Redesigning a minibinder against a bacterial response regulator

The target is a bacterial two-component system response regulator, possibly a single domain of it.

Target sequence: MRILLIEDDMLIGDGIKTGLSKMGFSVDWFTQGRQGKEALYSAPYDAVILDLTLPGMDGRDILREWREKGQREPVLILTARDALEERVEGLRLGADDYLCKPFALIEVAARLEALIAPNQRPGQQRAAPR

Starting binder sequence: SRRERVIRRAIRYAEEYFEQRGISPDDPEAQEVFREMEEILRKSDDLGYGFFLAIDYAIEQYAKIRERRRRRR

This is the structural model for those sequences.
């Protein structure tokens, strides 16, 4: 599974990329929001991890642009603990799931798998013997 | 040092996680978890991955504490 990660924090980004790679994900990590935004237009990804707290750029604007331009990849938002209104705004912009910091890497992996699995049901499931 | 800053950040992360879920950072069981997180990070070669190993440990321990406390009825 190929994951686009947009996270400016070098510790968090390195940890997510390294940890998810050990779990079998392929992670393209961008520390700059503009470069990460453009990456979704240039390559196929199975899901996106998007940190809303990017320097000089609001991650919600990135998500809004993607949805307006027809990008439908599942998006998992990483955020600091926020007010209910901010979570609702993200869902209205087209986010598929939220995960508040702090979080476990196994939780990130599980949420990514859940977001991707519904879109690949026919070709993904190994047929059980009878 | 960079390692010390990462340790402090990881513990702060876990303190917030516990507090948001009803366990005071001053709780003796929480304090033991934070001490073990420090040990994990002092042994880590990769601090980014080590940071998440420490956080994963803390979250797992939180679940065990809550399960144990629920069983006391």
């Amino acid at each position: 599974m190929r994951i686009l990660l947009i996270e400016d924090d070098m510790l968090i980004g390195d940890g997510i990329k390294t940890g998810l790679s050990k779990m079998g994900f392929s992670v393209d990590w961008f520390t700059q929001g503009r470069q990460g935004k453009e990456a979704l237009y240039s390559a196929p990804y199975d899901a996106v991890i998007l940190d809303l707290t990017l320097p000089g750029m609001d991650g919600r604007d990135i998500l809004r642009e993607w949805r307006e331009k027809g990008q439908r990849e599942p998006v998992l938002i990483l955020t600091a603990r926020d007010a209910l209104e901010e979570r609702v705004e993200g869902l209205r912009l087209g986010a598929d799931d939220y995960l508040c910091k702090p979080f476990a890497l196994i939780e990130v992996a599980a949420r990514l798998e859940a977001l991707i699995a519904p879109n690949q049901r026919p070709g993904q499931q190994r047929a059980a013997p009878r | 040092s960079r390692r010390e800053r990462v340790i402090r950040r990881a513990i702060r992360y876990a303190e917030e996680y516990f507090e948001q879920r009803g366990i005071s950072p001053d709780d003796p069981e929480a304090q033991e978890v934070f001490r073990e997180m420090e040990e994990i990070l002092r042994k880590s070669d990769d601090l980014g991955y080590g940071f998440f190993l420490a956080i994963d440990y803390a979250i797992e321990q939180y679940a065990k504490i809550r399960e144990r406390r629920r069983r006391r009825r």

All structures here are computed, so every effect on binding is a prediction and not a measurement.

What happens with the swap Y13D, which puts a short acidic side chain in the binder's first helix, where Tyr13 rests against the target's Pro102?

Result: Predicted affinity is higher, and this variant becomes the running best. Asp13 only grazes Pro102, so the contacts do not explain the gain. Possibly the bulky ring keeps neighboring residues from settling against the target.

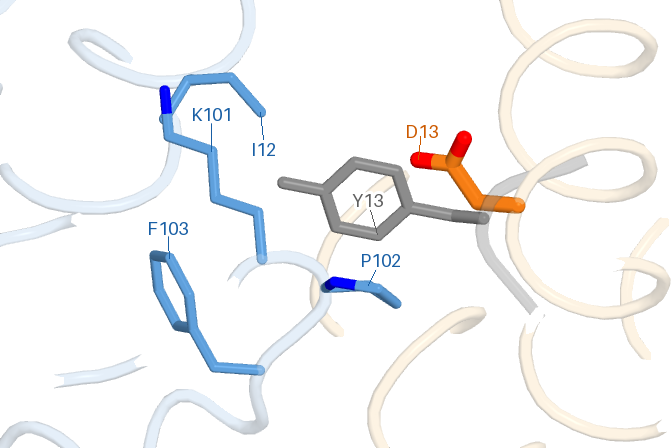
Y13D, with the old side chain in gray, the new one in orange, and target residues Ile12, Lys101, Pro102 and Phe103 in blue. In every panel, a dashed line is a polar contact in that particular model; a bond that most other predictions lack is treated as absent in the text.

How do E16N, L47Y, Y49N and F51V fare together? Binder Glu16 has no stable contact, and Leu47 brushes target Leu11. Tyr49 lies against target Thr18, Gly19, Lys22 and Leu105, and Phe51 against target Leu11 and Ile12.

Result: The swaps are predicted to diminish binding greatly and are dropped. The variant cannot be placed reliably on the target, so its contacts are unknown. Losing two aromatic rings from the interface is a plausible cause, though no swap is tested alone.

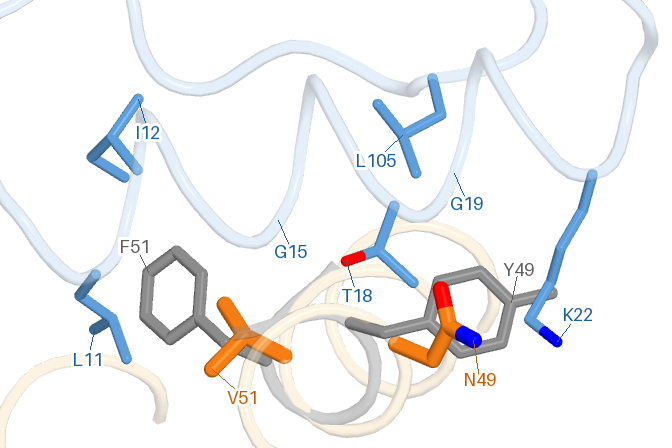
Y49N and F51V laid onto the earlier design's pose, near target Leu11, Ile12, Thr18, Gly19 and Lys22.

What about E15K with I55M? Binder Glu15 makes no lasting contact, while Ile55, in the third helix, lightly touches target Pro102 and Phe103.

Result: Predicted affinity is about the same, and the running best stands. Lys15 finds no partner, and Met55 keeps the same light touch, so one hydrophobic side chain seems to stand in for the other.

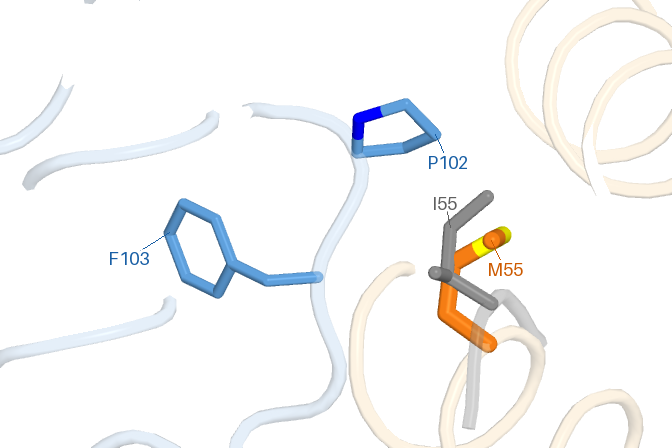
I55M beside target Pro102 and Phe103.

What if charges are rearranged through R9S, Q20E and D46K? Binder Arg9 forms a salt bridge with target Asp9 and leans on target Leu11 and Ile12. Gln20 has no steady partner, and the binder's loop residue Asp46 sits near the like charge of target Asp14.

Result: Predicted affinity is far lower, and the variant is set aside. Lys46 gains a salt bridge to Asp14, but neither Ser9 nor Glu20 holds the target. The new bridge probably cannot make up for the arginine, which supplies both charge pairing and nonpolar packing.

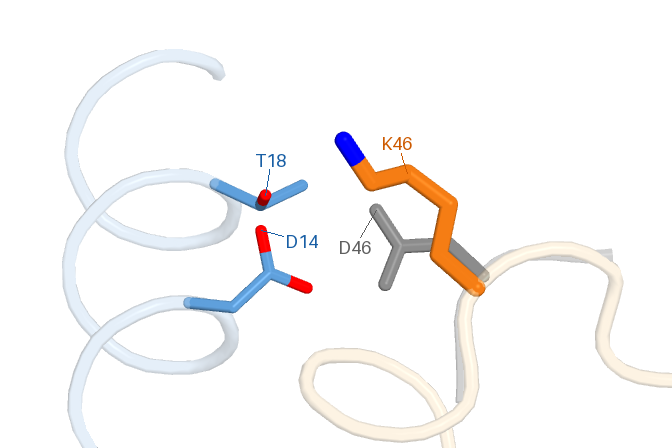
D46K beside target Asp14 and Thr18.

What comes of E15K, E16T, D26E and G48A? Of these binder positions, only Gly48 in the third helix reaches the target, skimming its Leu11, Asp14 and Gly15.

Result: This set is predicted to boost binding, and all four swaps enter the running best. Ala48 nestles against Leu11 and Asp14, while the other three make no stable contact. An added methyl group can fill a small gap and steady a helix, making G48A the likeliest contributor, although it is not isolated.

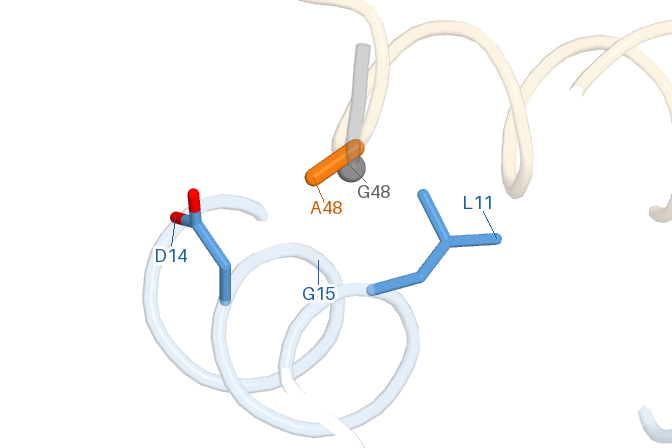
G48A beside target Leu11, Asp14 and Gly15.

What does R9P do on its own? It replaces the first-helix arginine that pairs with target Asp9 and lies along target Leu11 and Ile12.

Result: Predicted affinity is much lower, so Arg9 stays. No dependable bound arrangement emerges. Proline cannot form the salt bridge and tends to break helices, and either effect could account for the loss.

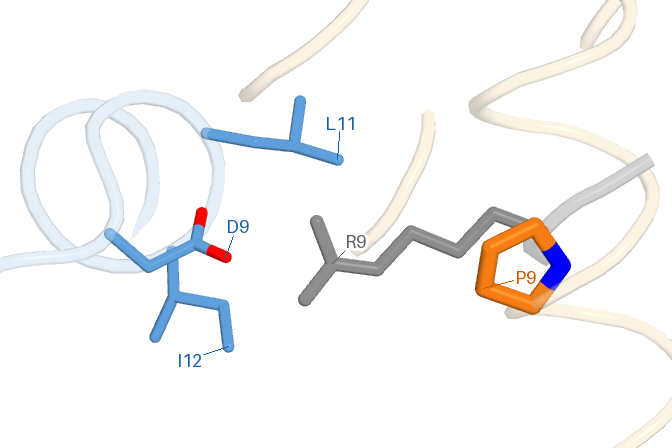
R9P beside target Asp9, Leu11 and Ile12.

How does the binder respond to R70A, near the end of its third helix, where Arg70 has no regular contact with the target?

Result: Predicted affinity is essentially unchanged, and the swap is not kept. Ala70 makes no contact either, suggesting that this position lies outside the interface.

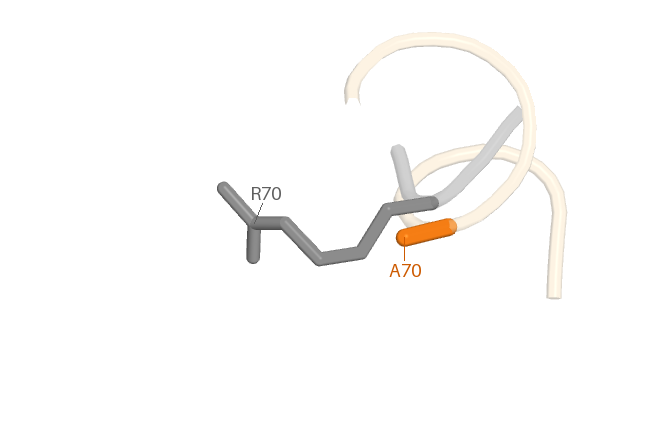
R70A, with no target residue close enough to draw.

What follows from I11V and F18Y, two swaps in the binder's first helix at residues that do not engage the target?

Result: The pair leaves predicted affinity about level, and the running best is retained. Neither Val11 nor Tyr18 picks up a contact, and both changes are probably mild enough for the fold to absorb.

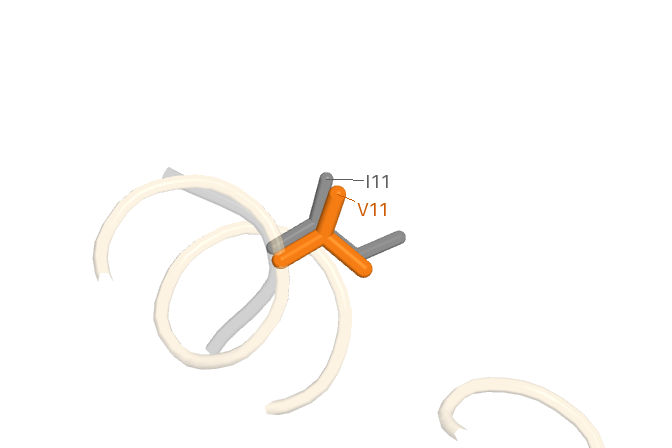
I11V, with no target residue near enough to show.

What is the effect of F51Y with I59A in the third helix? Binder Phe51 presses on target Leu11 and Ile12, and Ile59 on target Phe103 and Ala104.

Result: Predicted affinity is higher, and both swaps are carried forward. Tyr51 keeps the ring's contacts, while Ala59 just brushes Ala104. The contacts offer no clear reason for the gain. A smaller residue at 59 may let the helix seat better, but either swap could be responsible.

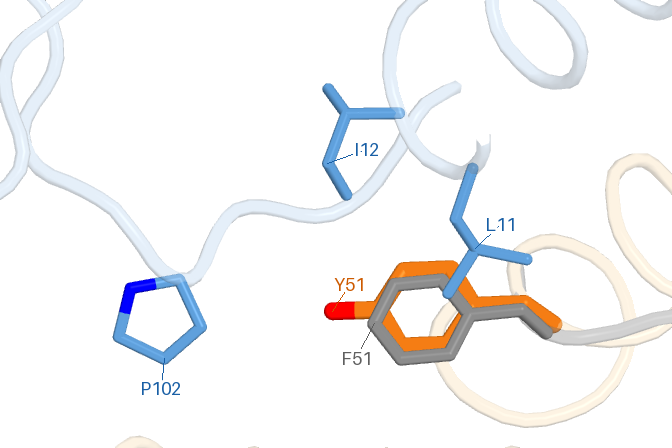
F51Y beside target Leu11, Ile12 and Pro102.

Where do D45E, I55M and E60I lead? Binder Ile55 now rests on target Ala104, while the binder's Asp45 and Glu60 have no steady partners.

Result: Together they are predicted to boost binding, giving a new running best. Ile60 meets target Ile106, and binder Tyr17 comes to lie against target Glu107. Met55 only skims target Pro102, Phe103 and Ala104, and Glu45 stays free. Since I55M made little difference in an earlier variant, the new hydrophobic pairing at 60 is the most plausible explanation.

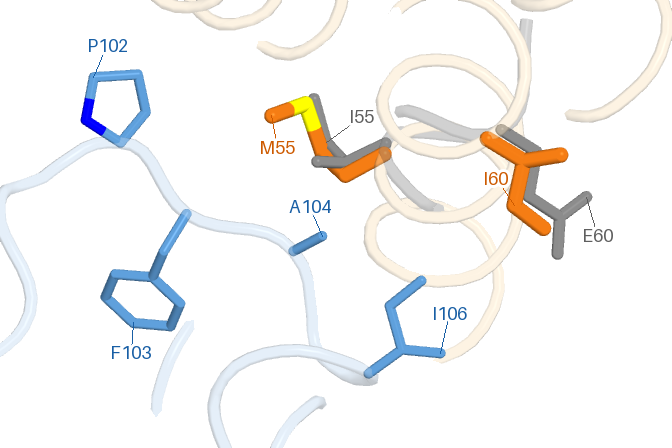
I55M and E60I beside target Pro102, Phe103, Ala104 and Ile106.

What happens when R9Y, D13F, F52Y and D56L are combined? Binder Arg9 bridges to target Asp9, and Asp13 now sits against target Pro102. Phe52 lies among target Ile12, Gly15, Ile16, Phe103, Ala104 and Leu105, while Asp56 hydrogen bonds to the backbone of target Leu105 and Ile106.

Result: Predicted affinity is far lower, and none is adopted. The variant has no trustworthy position on the target. Tyrosine cannot replace the salt bridge, nor leucine the hydrogen bonds, so lost polar anchors may be the cause, though the ring swaps could also contribute.

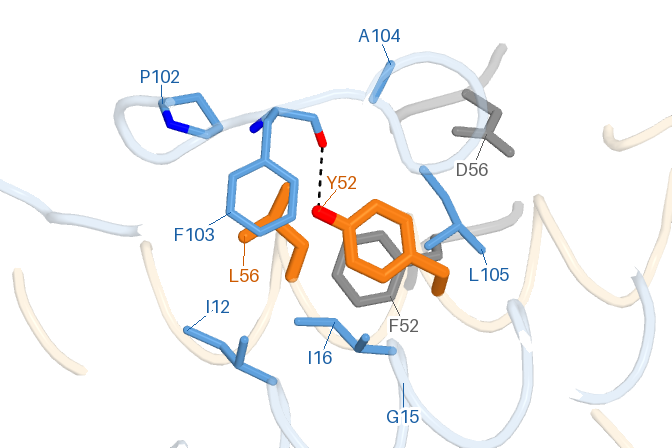
F52Y and D56L near target Ile12, Gly15, Ile16, Phe103 and Leu105.

What about shortening three side chains with D46G, L47G and D56S? Binder Asp46 is near target Asp14, Leu47 grazes target Leu11, and Asp56 holds the backbone of target Leu105 and Ile106.

Result: The trio is predicted to diminish binding sharply and is discarded. Gly46 has no contact, Gly47 still grazes Leu11, and Ser56 loses the hydrogen bonds, only brushing target Ala104 and Leu105. Binder Val6, Gln20 and Tyr49 also lose their packing against target Leu11, Arg81 and Thr18, respectively. Serine may be too short to anchor here, and two glycines may loosen the start of the third helix.

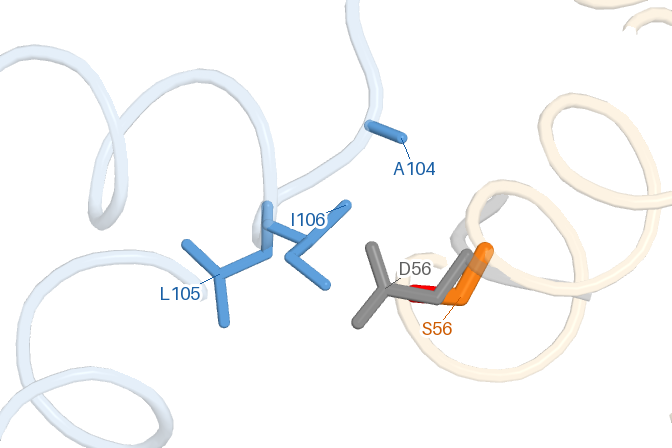
D56S beside target Ala104, Leu105 and Ile106.

How do Q20L, L47M, A48L and Y51W fare? Binder Gln20 now touches target Arg81 and hydrogen bonds to the backbone of target Lys101. Leu47 brushes target Leu11, Ala48 fits against target Leu11 and Asp14, and Tyr51 covers target Leu11 and Ile12.

Result: Predicted affinity is much lower, leaving the running best in place. No reliable complex is found. Leu48 and Trp51 may overcrowd the surface around Leu11, and Leu20 cannot make the hydrogen bond, but these effects cannot be separated.

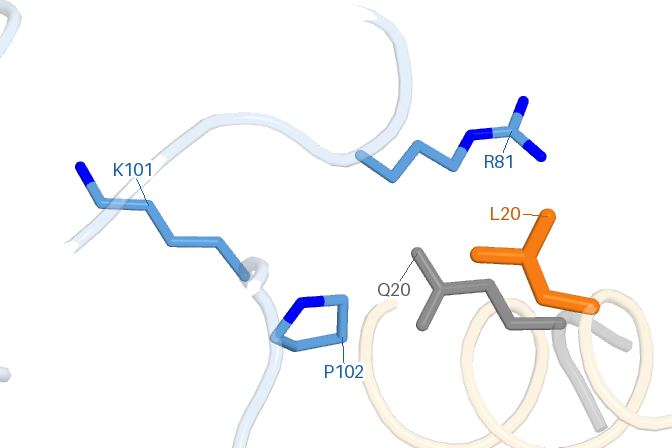
Q20L laid onto the earlier design's pose, beside target Arg81, Lys101 and Pro102.

What do F52Y, M55I, A59K and I60V do along the third helix? Binder Phe52 occupies the hydrophobic patch between target Ile12, Ile16 and Leu105. Met55 and Ala59 make only glancing contacts around target Ala104, and Ile60 rests on target Ile106.

Result: This variant is predicted to diminish binding greatly and is not kept. Tyr52 hydrogen bonds to the backbone of target Ile12 but loses Ile16 and Ala104. Ile55 meets target Pro102, and Lys59 bonds to that residue's backbone and pairs with target Glu107. Val60 loses Ile106, while binder Thr16 and Tyr17 lose target Pro102 and Glu107, respectively. The new polar bonds apparently fail to repay the disturbed packing and the cost of burying a hydroxyl.

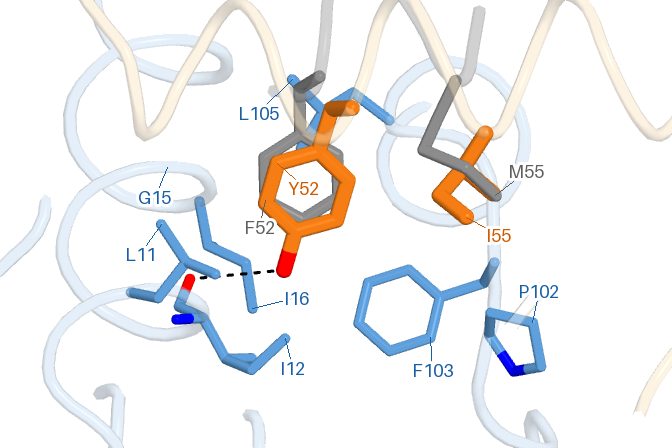
F52Y and M55I near target Ile12, Ile16, Pro102, Phe103 and Leu105.

What does R35A bring, in the binder's second helix, where Arg35 has no lasting contact with the target?

Result: Predicted affinity hardly moves, and the running best stays. Ala35 is likewise unengaged, which fits a supporting role for this helix.

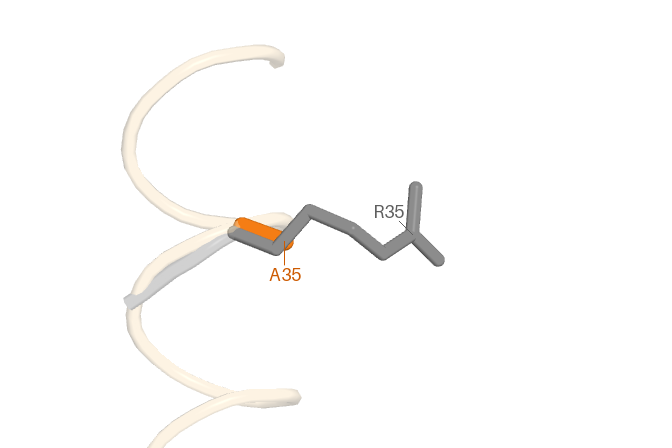
R35A, with no target residue within drawing range.

What comes of D13Y, D46T, Y49E and Y51R? Binder Asp13 touches target Pro102, and Asp46 neighbors target Asp14. Tyr49 lies over target Thr18, Gly19 and Lys22, and Tyr51 over target Leu11 and Ile12.

Result: Predicted affinity is far lower, and the swaps are dropped. The variant's placement is too uncertain to read contacts. Trading two packing rings for charged side chains is a likely cause, and D13Y also reverses an earlier gain.

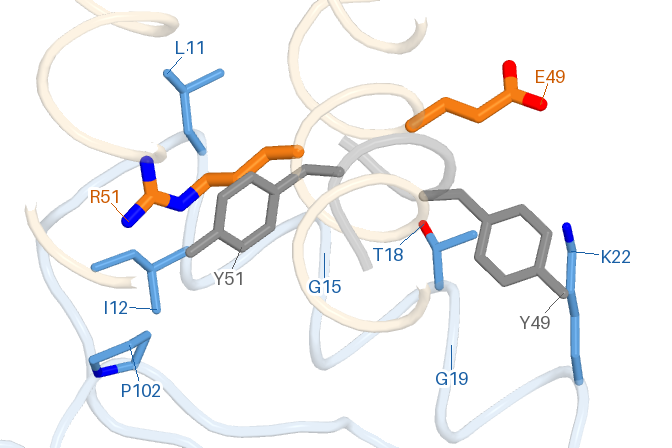
Y49E and Y51R near target Leu11, Ile12, Thr18, Gly19 and Lys22.

The best design overall carries Y13D, E15K, E16T, D26E, D45E, G48A, F51Y, I55M, I59A and E60I. Its predicted affinity is far higher than that of the starting design, and its interface is modelled with confidence.

Final binder sequence: SRRERVIRRAIRDAKTYFEQRGISPEDPEAQEVFREMEEILRKSEDLAYGYFLAMDYAAIQYAKIRERRRRRR

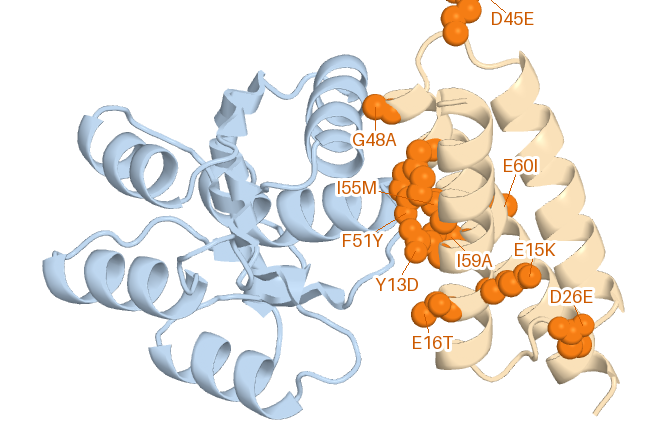
The whole final complex, with the target in pale blue, the binder in pale orange, and side chains that differ from the start as orange spheres.

The predictions favor a binder whose first and third helices cover the target's hydrophobic surface around Leu11, Ile12 and Pro102 through Ile106. On the binder, that means phenylalanine at 52, aromatic rings at 49 and 51, small residues at 48 and 59, and isoleucine at 60. Polar anchors flank this core: Arg9 pairs with target Asp9, Asp56 and Gln20 bond to the target's backbone, and Tyr17 and Arg21 engage target Glu107. At binder position 13, aspartate is favored over tyrosine.

The predictions disfavor variants that remove binder Arg9 or Asp56, strip the rings from 49 and 51, add a hydroxyl at 52, crowd 48 and 51, or put proline or glycine into the contacting helices. Most of these lessons come from combined swaps and remain inferences. Swaps confined to positions away from the interface change little, and new salt bridges do not rescue predicted affinity in variants that give up established contacts.